Q: The target is the WXG100 family type VII secretion target from Acetivibrio cellulolyticus: MLPPKRRINYSQVMNQVSSIRELSKNTNKVADNLDDVLVQTVKVWSGDASKEFKKQCGIMIEEIESTARKLSEIAGKIASAASDIEREDDAYERRYNDYIREQERRERERREKESKKAK

The starting binder is a nanobody, numbered sequentially along its chain: QVQLVESGGGLVQAGGSLRLSCAASGRTFRIKVLGWFRQAPGKERESVAAIGAKTGSTHYADSVKGRFTISRDNSKNTVYLQMNSLKPEDTAVYYCAALARFRSDGDYLLDYWGQGTQVTVSS

Computed backbone of the complex, before any changes:
């Protein structure tokens, strides 16, 4: 049975997940700032020039909010994957440790038999 | 896709108060900003106040700062304009307006308007 491969640093991955969640939150704050620009520019809602302004603002806000949602989704997927990998690595390590204990037990039995044959 | 209905207008003496209400219906989840505008006879429509649907941030015209307060009841999809210390120059038709997404998936913003409610401030 092969020894366990090098394990990933689950704590470090979860720190990275937290950083991605913070980025998602900050990205939403940018969208909030654009929402506030819409509030502050209420006096120009009507008029021909305002149609293009409203269009571009709407598209930009949606793109930013969509990006924030995607970042949150990615963070969740990474967190879930890291948890799955940790569980699998823990299970493999237990099986390997059991295998090693069994090999040590068999080696003791072999040595005991050899010692008895030498008398 | 968004309908707005104003109420609460009327006749009031200078120095008095009125509270306007605007009930939003339809696809109200698309609303980004709600606002009040007014138009006096022979004048262009002007902005009075606005409130952000998400952040609750507010903006007021200089002529109404300190006298008018815009507020919102999210549970009822209703926006209010509390008008205090009313002056004859506040006499106008008051319109509720919303800036809302046309579609839910990254479309542009459209303005939606109510029918208006008359506010008359007498000397």
């Amino acid at each position: 049975m092969l020894p366990p491969k090098r394990r990933i640093n689950y704590s470090q991955v979860m720190n990275q997940v937290s950083s991605i969640r913070e980025l998602s939150k900050n990205t939403n704050k940018v969208a909030d700032n654009l929402d506030d620009v819409l509030v502050q520019t209420v006096k120009v809602w009507s008029g021909d020039a305002s149609k293009e302004f409203k269009k571009q603002c709407g598209i930009m806000i949606e793109e930013i909010e969509s990006t924030a949602r995607k970042l949150s989704e990615i963070a969740g997927k990474i967190a879930s994957a890291a948890s799955d990998i940790e569980r699998e690595d823990d299970a493999y390590e237990r099986r390997y440790n059991d295998y090693i204990r069994e090999q040590e037990r068999r080696e003791r039995e072999r040595r005991e038999k050899e010692s008895k044959k030498a008398k | 896709q968004v309908q707005l209905v104003e109420s609460g207008g009327g006749l009031v003496q200078a120095g008095g108060s009125l509270r306007l209400s605007c009930a939003a219906s339809g696809r109200t989840f698309r609303i980004k900003v709600l606002g009040w505008f007014r138009q006096a006879p022979g004048k262009e429509r002007e902005s009075v106040a606005a409130i952000g649907a998400k952040t609750g941030s507010t903006h007021y015209a200089d002529s109404v700062k300190g006298r008018f307060t815009i507020s919102r009841d999210n549970s009822k999809n209703t926006v209010y304009l509390q008008m205090n210390s009313l002056k004859p120059e506040d006499t106008a038709v008051y319109y509720c307006a919303a800036l809302a997404r046309f579609r839910s998936d990254g479309d542009y913003l459209l303005d939606y308007w109510g029918q208006g409610t008359q506010v008359t401030v007498s000397s």

A: Every structure and outcome here comes from computational prediction, not from measurement.

Q: Give a predicted verdict on T58V with G106E: tighter, looser, or the same binding as the start?

A: The same. Binder position 58, in CDR2, hydrogen bonds to target Gln40 through its backbone, which valine does as well as threonine. In CDR3, Gly106 only grazes target Ile59 and Glu62, and glutamate finds no lasting partner. Binder Asp107 gains contact with target Ile59, while Arg101 loses its salt bridge to target Glu65. The start remains the running best.

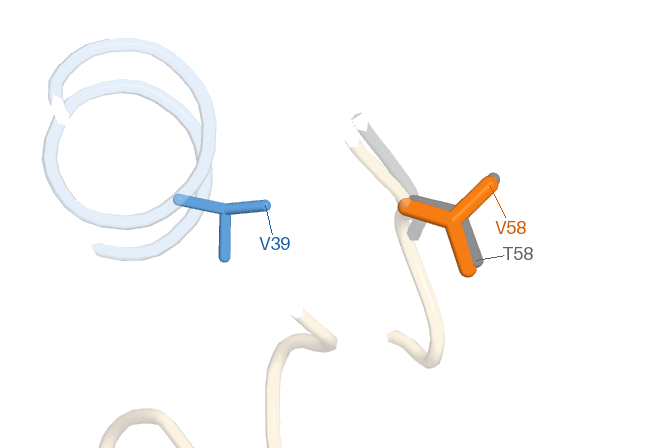
T58V beside target Val39, with the old side chain gray, the new one orange and target residues blue. Dashes in these pictures mark polar contacts in a single prediction; the text counts only contacts that most of the models share.

Q: Would the V33L and L99V mutant be expected to bind less well than the running best?

A: Yes, far weaker binding is predicted. Val33 in CDR1 sits against target Leu38, Val39 and Trp45, and Leu99 in CDR3 against target Trp45 and Lys54. The mutant cannot be placed reliably on the target, so there are no new contacts to read. This hydrophobic patch may demand a close fit, but either replacement could be responsible. Both are dropped.

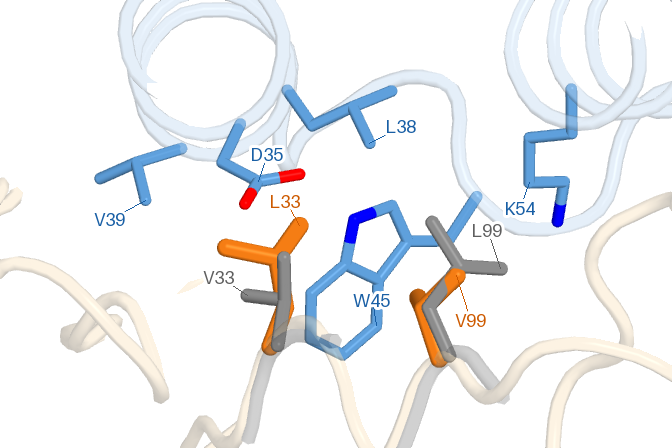
V33L and L99V with target Leu38, Val39, Trp45 and Lys54.

Q: Is the K32R and R101L mutant predicted to be the better binder?

A: Yes, predicted better. In CDR1, Arg32 keeps lysine's salt bridges to target Asp35 and Glu65 and also lies against Asp35. In CDR3, Leu101 gives up arginine's salt bridges to target Glu62 and Glu65 and settles over target Gly58. Binder Arg30 now pairs with Glu62, although binder Asp107 comes close to that same acid, and Ala50 reaches target Val39.

Arginine's broad charged group may suit the acidic residues, while leucine may cover the helix surface that glycine leaves open. Their effects cannot be separated, and both carry forward as the running best.

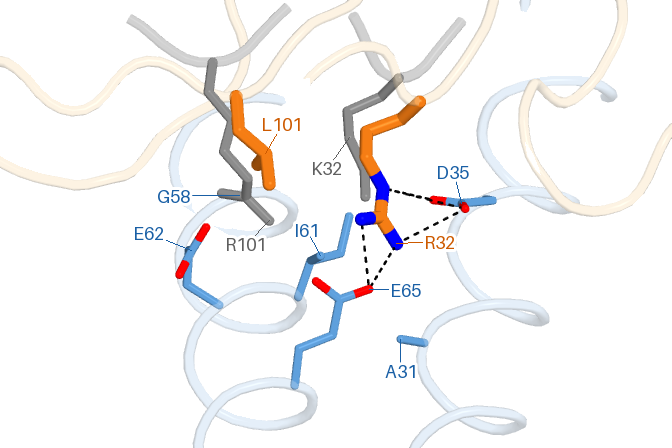
K32R and R101L with target Asp35, Gly58, Glu62 and Glu65.

Q: Is complex formation predicted to be favoured or disfavoured by R30K?

A: Neither. Arg30 in CDR1 forms a salt bridge with target Glu62, whereas lysine makes no persistent contact, so that bridge apparently contributes little. Arg30 stays.

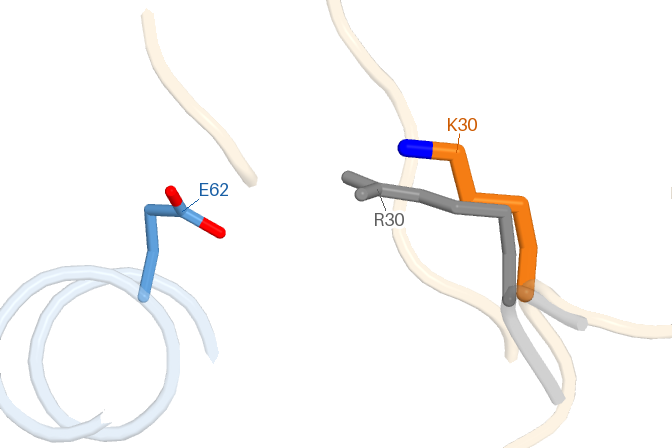
R30K near target Glu62.

Q: Tell me plainly whether Y108F is expected to help or harm binding.

A: Neither, really. Tyr108 in CDR3 leans on target Lys55. Without the hydroxyl, the ring contacts target Gly58 and Ile59 instead, seemingly an even exchange. The replacement is not kept.

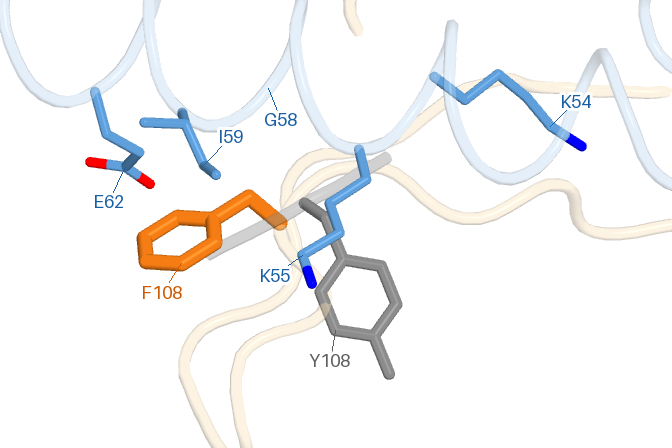
Y108F with target Lys55, Gly58 and Ile59.

Q: After A50L and Y108S, is the binder predicted to be worse than the running best?

A: No, it is expected to bind about the same. Ala50 in CDR2 touches target Val39 and Val42, while the larger leucine touches Val39 and Trp45. Ser108 still meets target Lys55, so that contact needs no ring. Binder Trp113 gains target Trp45, but Phe37 loses target Val42 and Leu109 loses target Gly58. The packing seems rearranged without net gain, and neither replacement is kept.

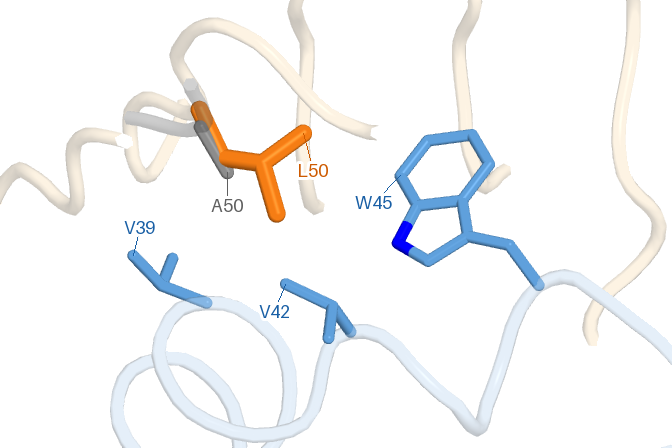
A50L with target Val39, Val42 and Trp45.

Q: What is the predicted verdict on G52Y: tighter, looser, or the same?

A: Much looser. Gly52 in CDR2 just brushes target Val39, and with tyrosine there the prediction yields no trustworthy complex. A large ring probably has no room so near the target helix, or the loop may need glycine's backbone freedom. Gly52 stays.

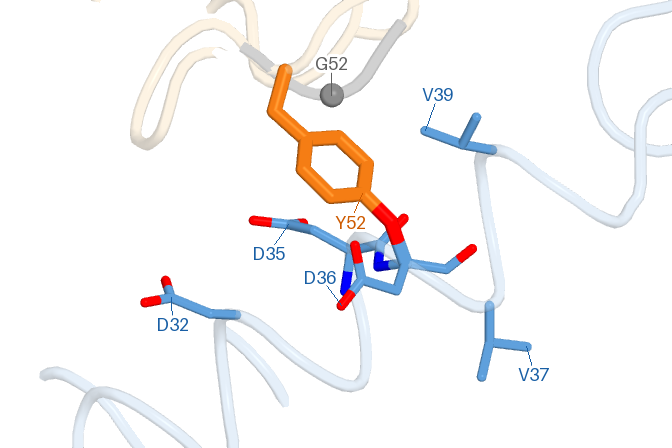
G52Y with target Asp32, Asp35, Asp36 and Val39.

Q: Would the D107S mutant be expected to bind less well than the running best?

A: No, comparable binding is predicted. Asp107 in CDR3 makes a backbone-to-backbone hydrogen bond with target Ile59 and rests against target Glu62, despite their like charges. Serine removes that repulsion but only skims target Lys55 and Ile59. The relief and the lost contacts may cancel, or neither may matter much. Asp107 stays.

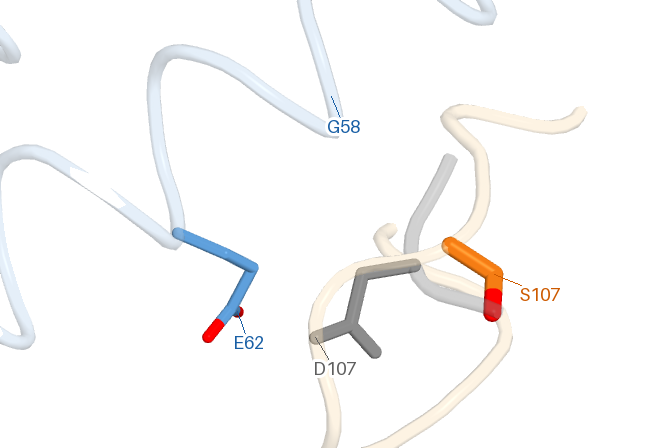
D107S near target Gly58 and Glu62.

Q: Is the D107Y and Y108I mutant predicted to be the better binder?

A: No, predicted comparable. Tyr107 keeps the backbone bond to target Ile59 and the contact with target Glu62, now without repulsion. Ile108 meets target Lys55 as tyrosine does, and binder Arg30 loses its bridge to Glu62. Removing the charge again brings no gain, suggesting that it costs little. Neither replacement is adopted.

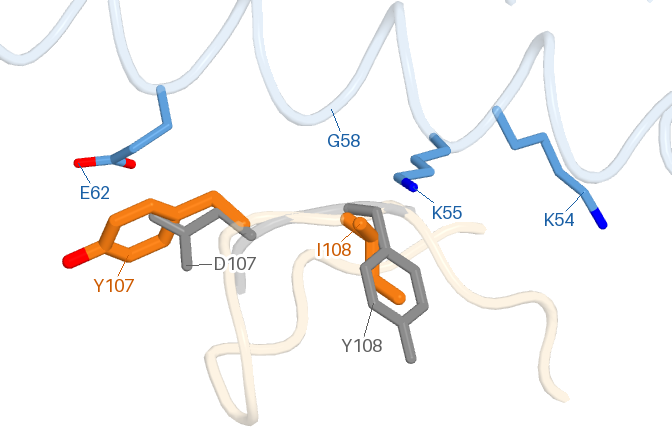
D107Y and Y108I with target Lys55, Gly58 and Glu62.

Q: Do the predictions have complex formation favoured or disfavoured by R32F with D107W?

A: Disfavoured. Phe32 trades arginine's salt bridges to target Asp35 and Glu65 for nonpolar contact with target Leu38, Gly58 and Ile61. Trp107 touches target Ile59 but loses the backbone bond and the Glu62 contact. Binder Arg30 picks up Glu65, yet Thr55 loses its hydrogen bond to target Asp36, and Ala50 and His59 part from target Val39.

Since position 107 tolerates serine and tyrosine, the lost charge at 32 is the likelier cause, though tryptophan is not tested alone. Both are dropped.

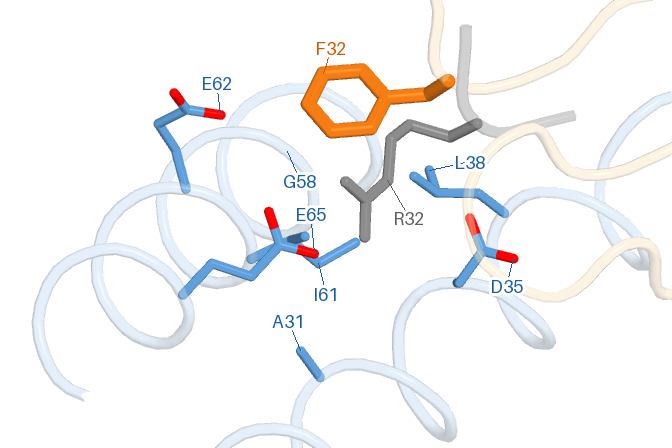
R32F with target Asp35, Leu38, Gly58, Ile61 and Glu65.

Q: Plainly, is H59F predicted to help or harm binding?

A: Neither. His59 in CDR2 lies against target Val39 and Gln40. Phenylalanine keeps these and adds target Val42, while binder Leu109 slips away from target Cys57 and Gly58. Either ring appears to serve, and His59 stays.

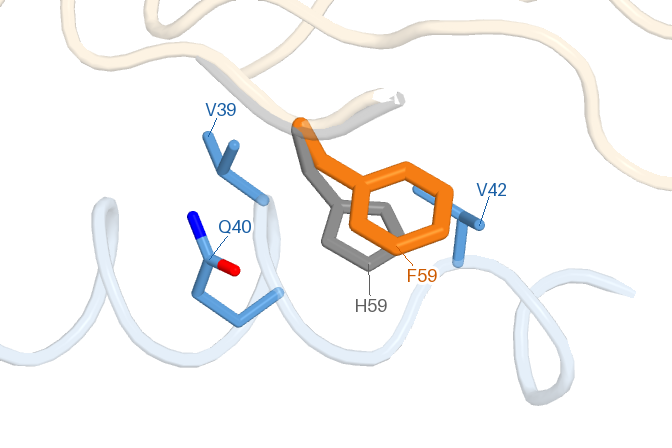
H59F with target Val39, Gln40 and Val42.

Q: Is the binder expected to be worse after L99V and L109Q than the running best is?

A: Yes, it is expected to bind worse. The shorter Val99 keeps target Trp45 and Lys54 but no longer reaches Leu38. Leu109, also in CDR3, nestles among target Leu38, Lys54, Cys57 and Gly58, and polar glutamine holds none of them.

Binder Arg32 shifts its packing from target Asp35 to Leu38, Ala50 loses target Val39, and Thr58 loses its backbone bond to target Gln40. New contacts from binder His59 to target Val42 and binder Leu110 to target Lys51 do not compensate. Poorer hydrophobic coverage is a plausible cause, though neither replacement is isolated. Both leucines stay.

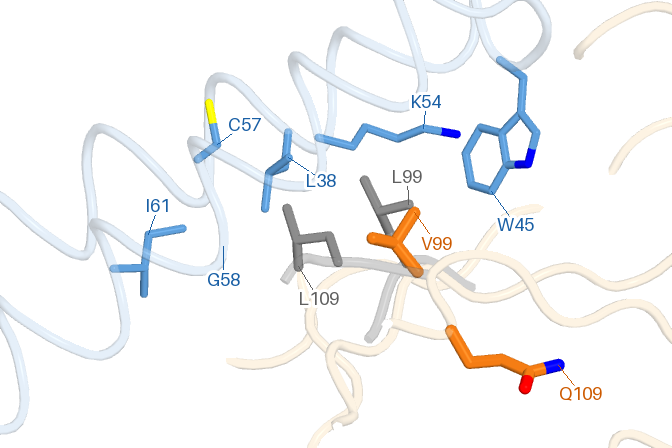
L99V and L109Q with target Leu38, Trp45, Lys54, Cys57 and Gly58.

Q: Give a predicted verdict on R32K with V33I: tighter, looser, or the same?

A: Looser. Lys32 keeps the salt bridge to target Glu65 but loses hold of target Asp35. Ile33 touches target Leu38, Val39 and Trp45, just as valine does. Binder Arg30 loses target Glu62, Ala50 loses Val39 and Leu99 loses Leu38. Lysine does reach Asp35 in the starting design, so isoleucine's extra bulk may be easing the surfaces apart, but either replacement could matter. Neither is kept.

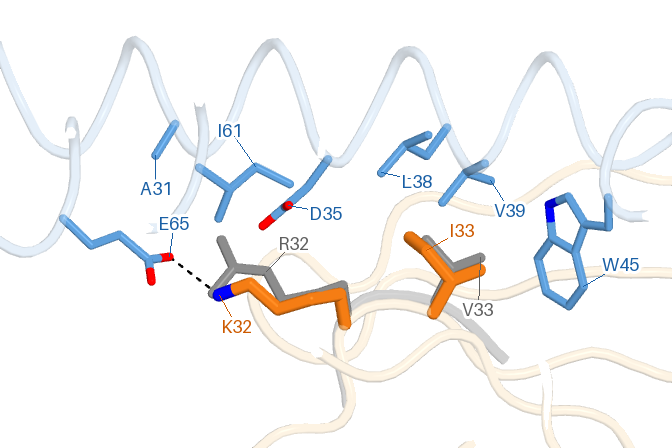
R32K and V33I with target Asp35, Leu38, Val39, Trp45 and Glu65.

Q: Is weaker binding expected from the L34I and Y108M mutant?

A: No, comparable binding is predicted. Position 34 in CDR1 hardly meets target Trp45 with either side chain. Met108 loses tyrosine's contact with target Lys55, and binder Leu109 loses target Cys57 and Gly58. Position 108 thus appears to matter little, and the running best is unchanged.

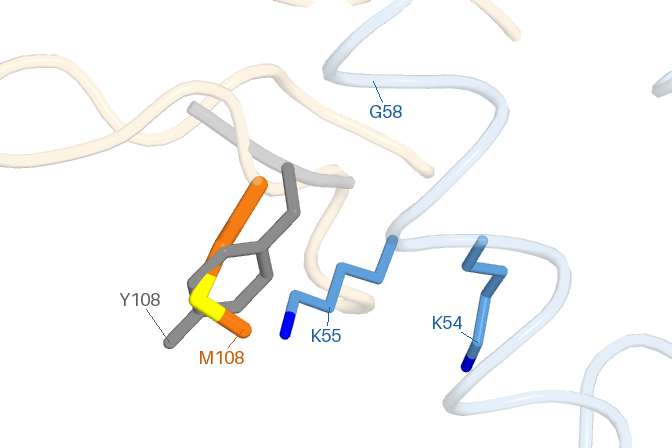
Y108M with target Lys54, Lys55 and Gly58.

Q: Is the R103K mutant predicted to be the better binder?

A: No, predicted comparable. Neither arginine nor lysine at this CDR3 position engages the target consistently, and the charge is conserved. Arg103 stays.

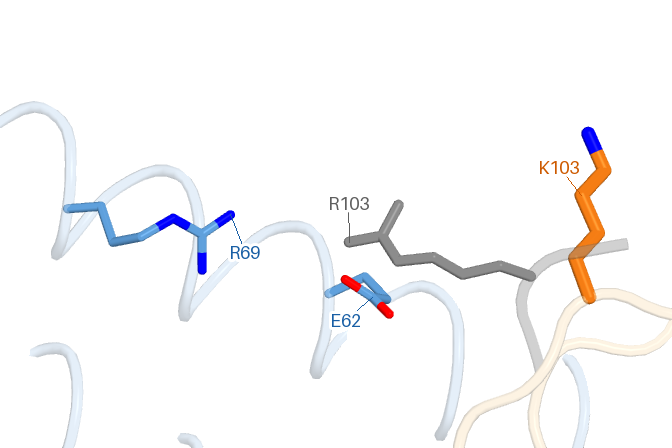
R103K with target Glu62 and Arg69.

Q: Is complex formation computed to be favoured or disfavoured by H59Y?

A: Neither. Tyrosine keeps histidine's contact with target Val39 and exchanges target Gln40 for Val42, while binder Ala50 loses Val39. As with phenylalanine, a different ring seems to cover this patch about equally well. His59 stays.

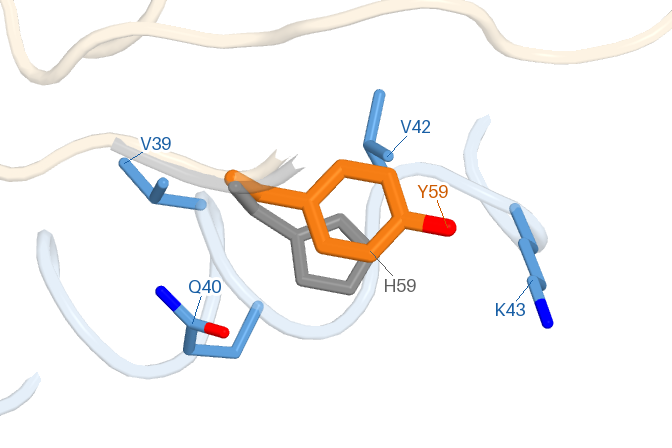
H59Y with target Val39, Gln40 and Val42.

Q: Tell me plainly whether D111L is expected to help or harm binding.

A: It is expected to help. Asp111 in CDR3 forms a salt bridge with target Lys54. Leucine abandons it to lie against target Trp45 and Ser46, and binder Val33 gains contact with target Asp35. An exposed salt bridge often yields little because water competes for both charges, so covering more of the tryptophan is plausibly worth more. This mutant becomes the running best.

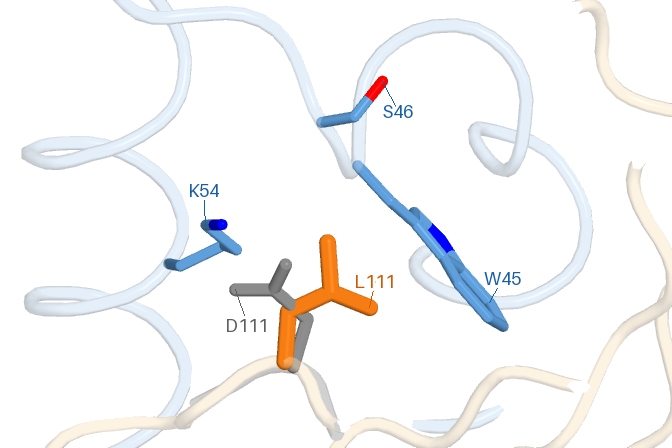
D111L with target Trp45, Ser46 and Lys54.

Q: Which design comes out best overall?

A: The one carrying K32R, R101L and D111L. It is predicted to bind far better than the start, with moderate confidence in the modelled interface.

Its sequence is: QVQLVESGGGLVQAGGSLRLSCAASGRTFRIRVLGWFRQAPGKERESVAAIGAKTGSTHYADSVKGRFTISRDNSKNTVYLQMNSLKPEDTAVYYCAALALFRSDGDYLLLYWGQGTQVTVSS

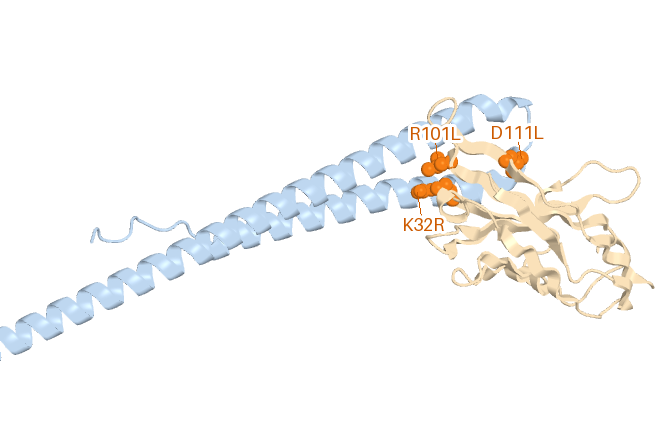
The whole final complex, with the target pale blue, the binder pale orange and the side chains that differ from the start as orange spheres.

Q: What does this target want from a binder?

A: The predictions favour close nonpolar coverage of target Leu38, Val39, Val42 and Trp45, extending to Gly58. Binder Val33, Phe37, Ala50, Ala97 and the leucines at 99, 101, 109 and 111 supply it. Leucine beats aspartate at 111 on its own, whereas the evidence for 33, 99, 101 and 109 comes from paired replacements.

Around that core, the favoured design has arginine at 32, bridging target Asp35 and Glu65. In its CDR2, Lys54 pairs with target Asp32, Thr55 and Ser57 hydrogen bond to target Asp36, and the backbone at 58 bonds to target Gln40, though replacements do not test 54, 55 or 57. Histidine, phenylalanine and tyrosine all suit binder position 59, and 107 and 108 accept varied side chains without gain.

The predictions argue against a bulky residue at binder position 52 and, less certainly, against enlarging Val33, shortening Leu99, making Leu109 polar or removing the positive charge at 32. Nor do they reward keeping every salt bridge: beside target Trp45, a well-placed hydrophobic side chain is favoured over a charged one.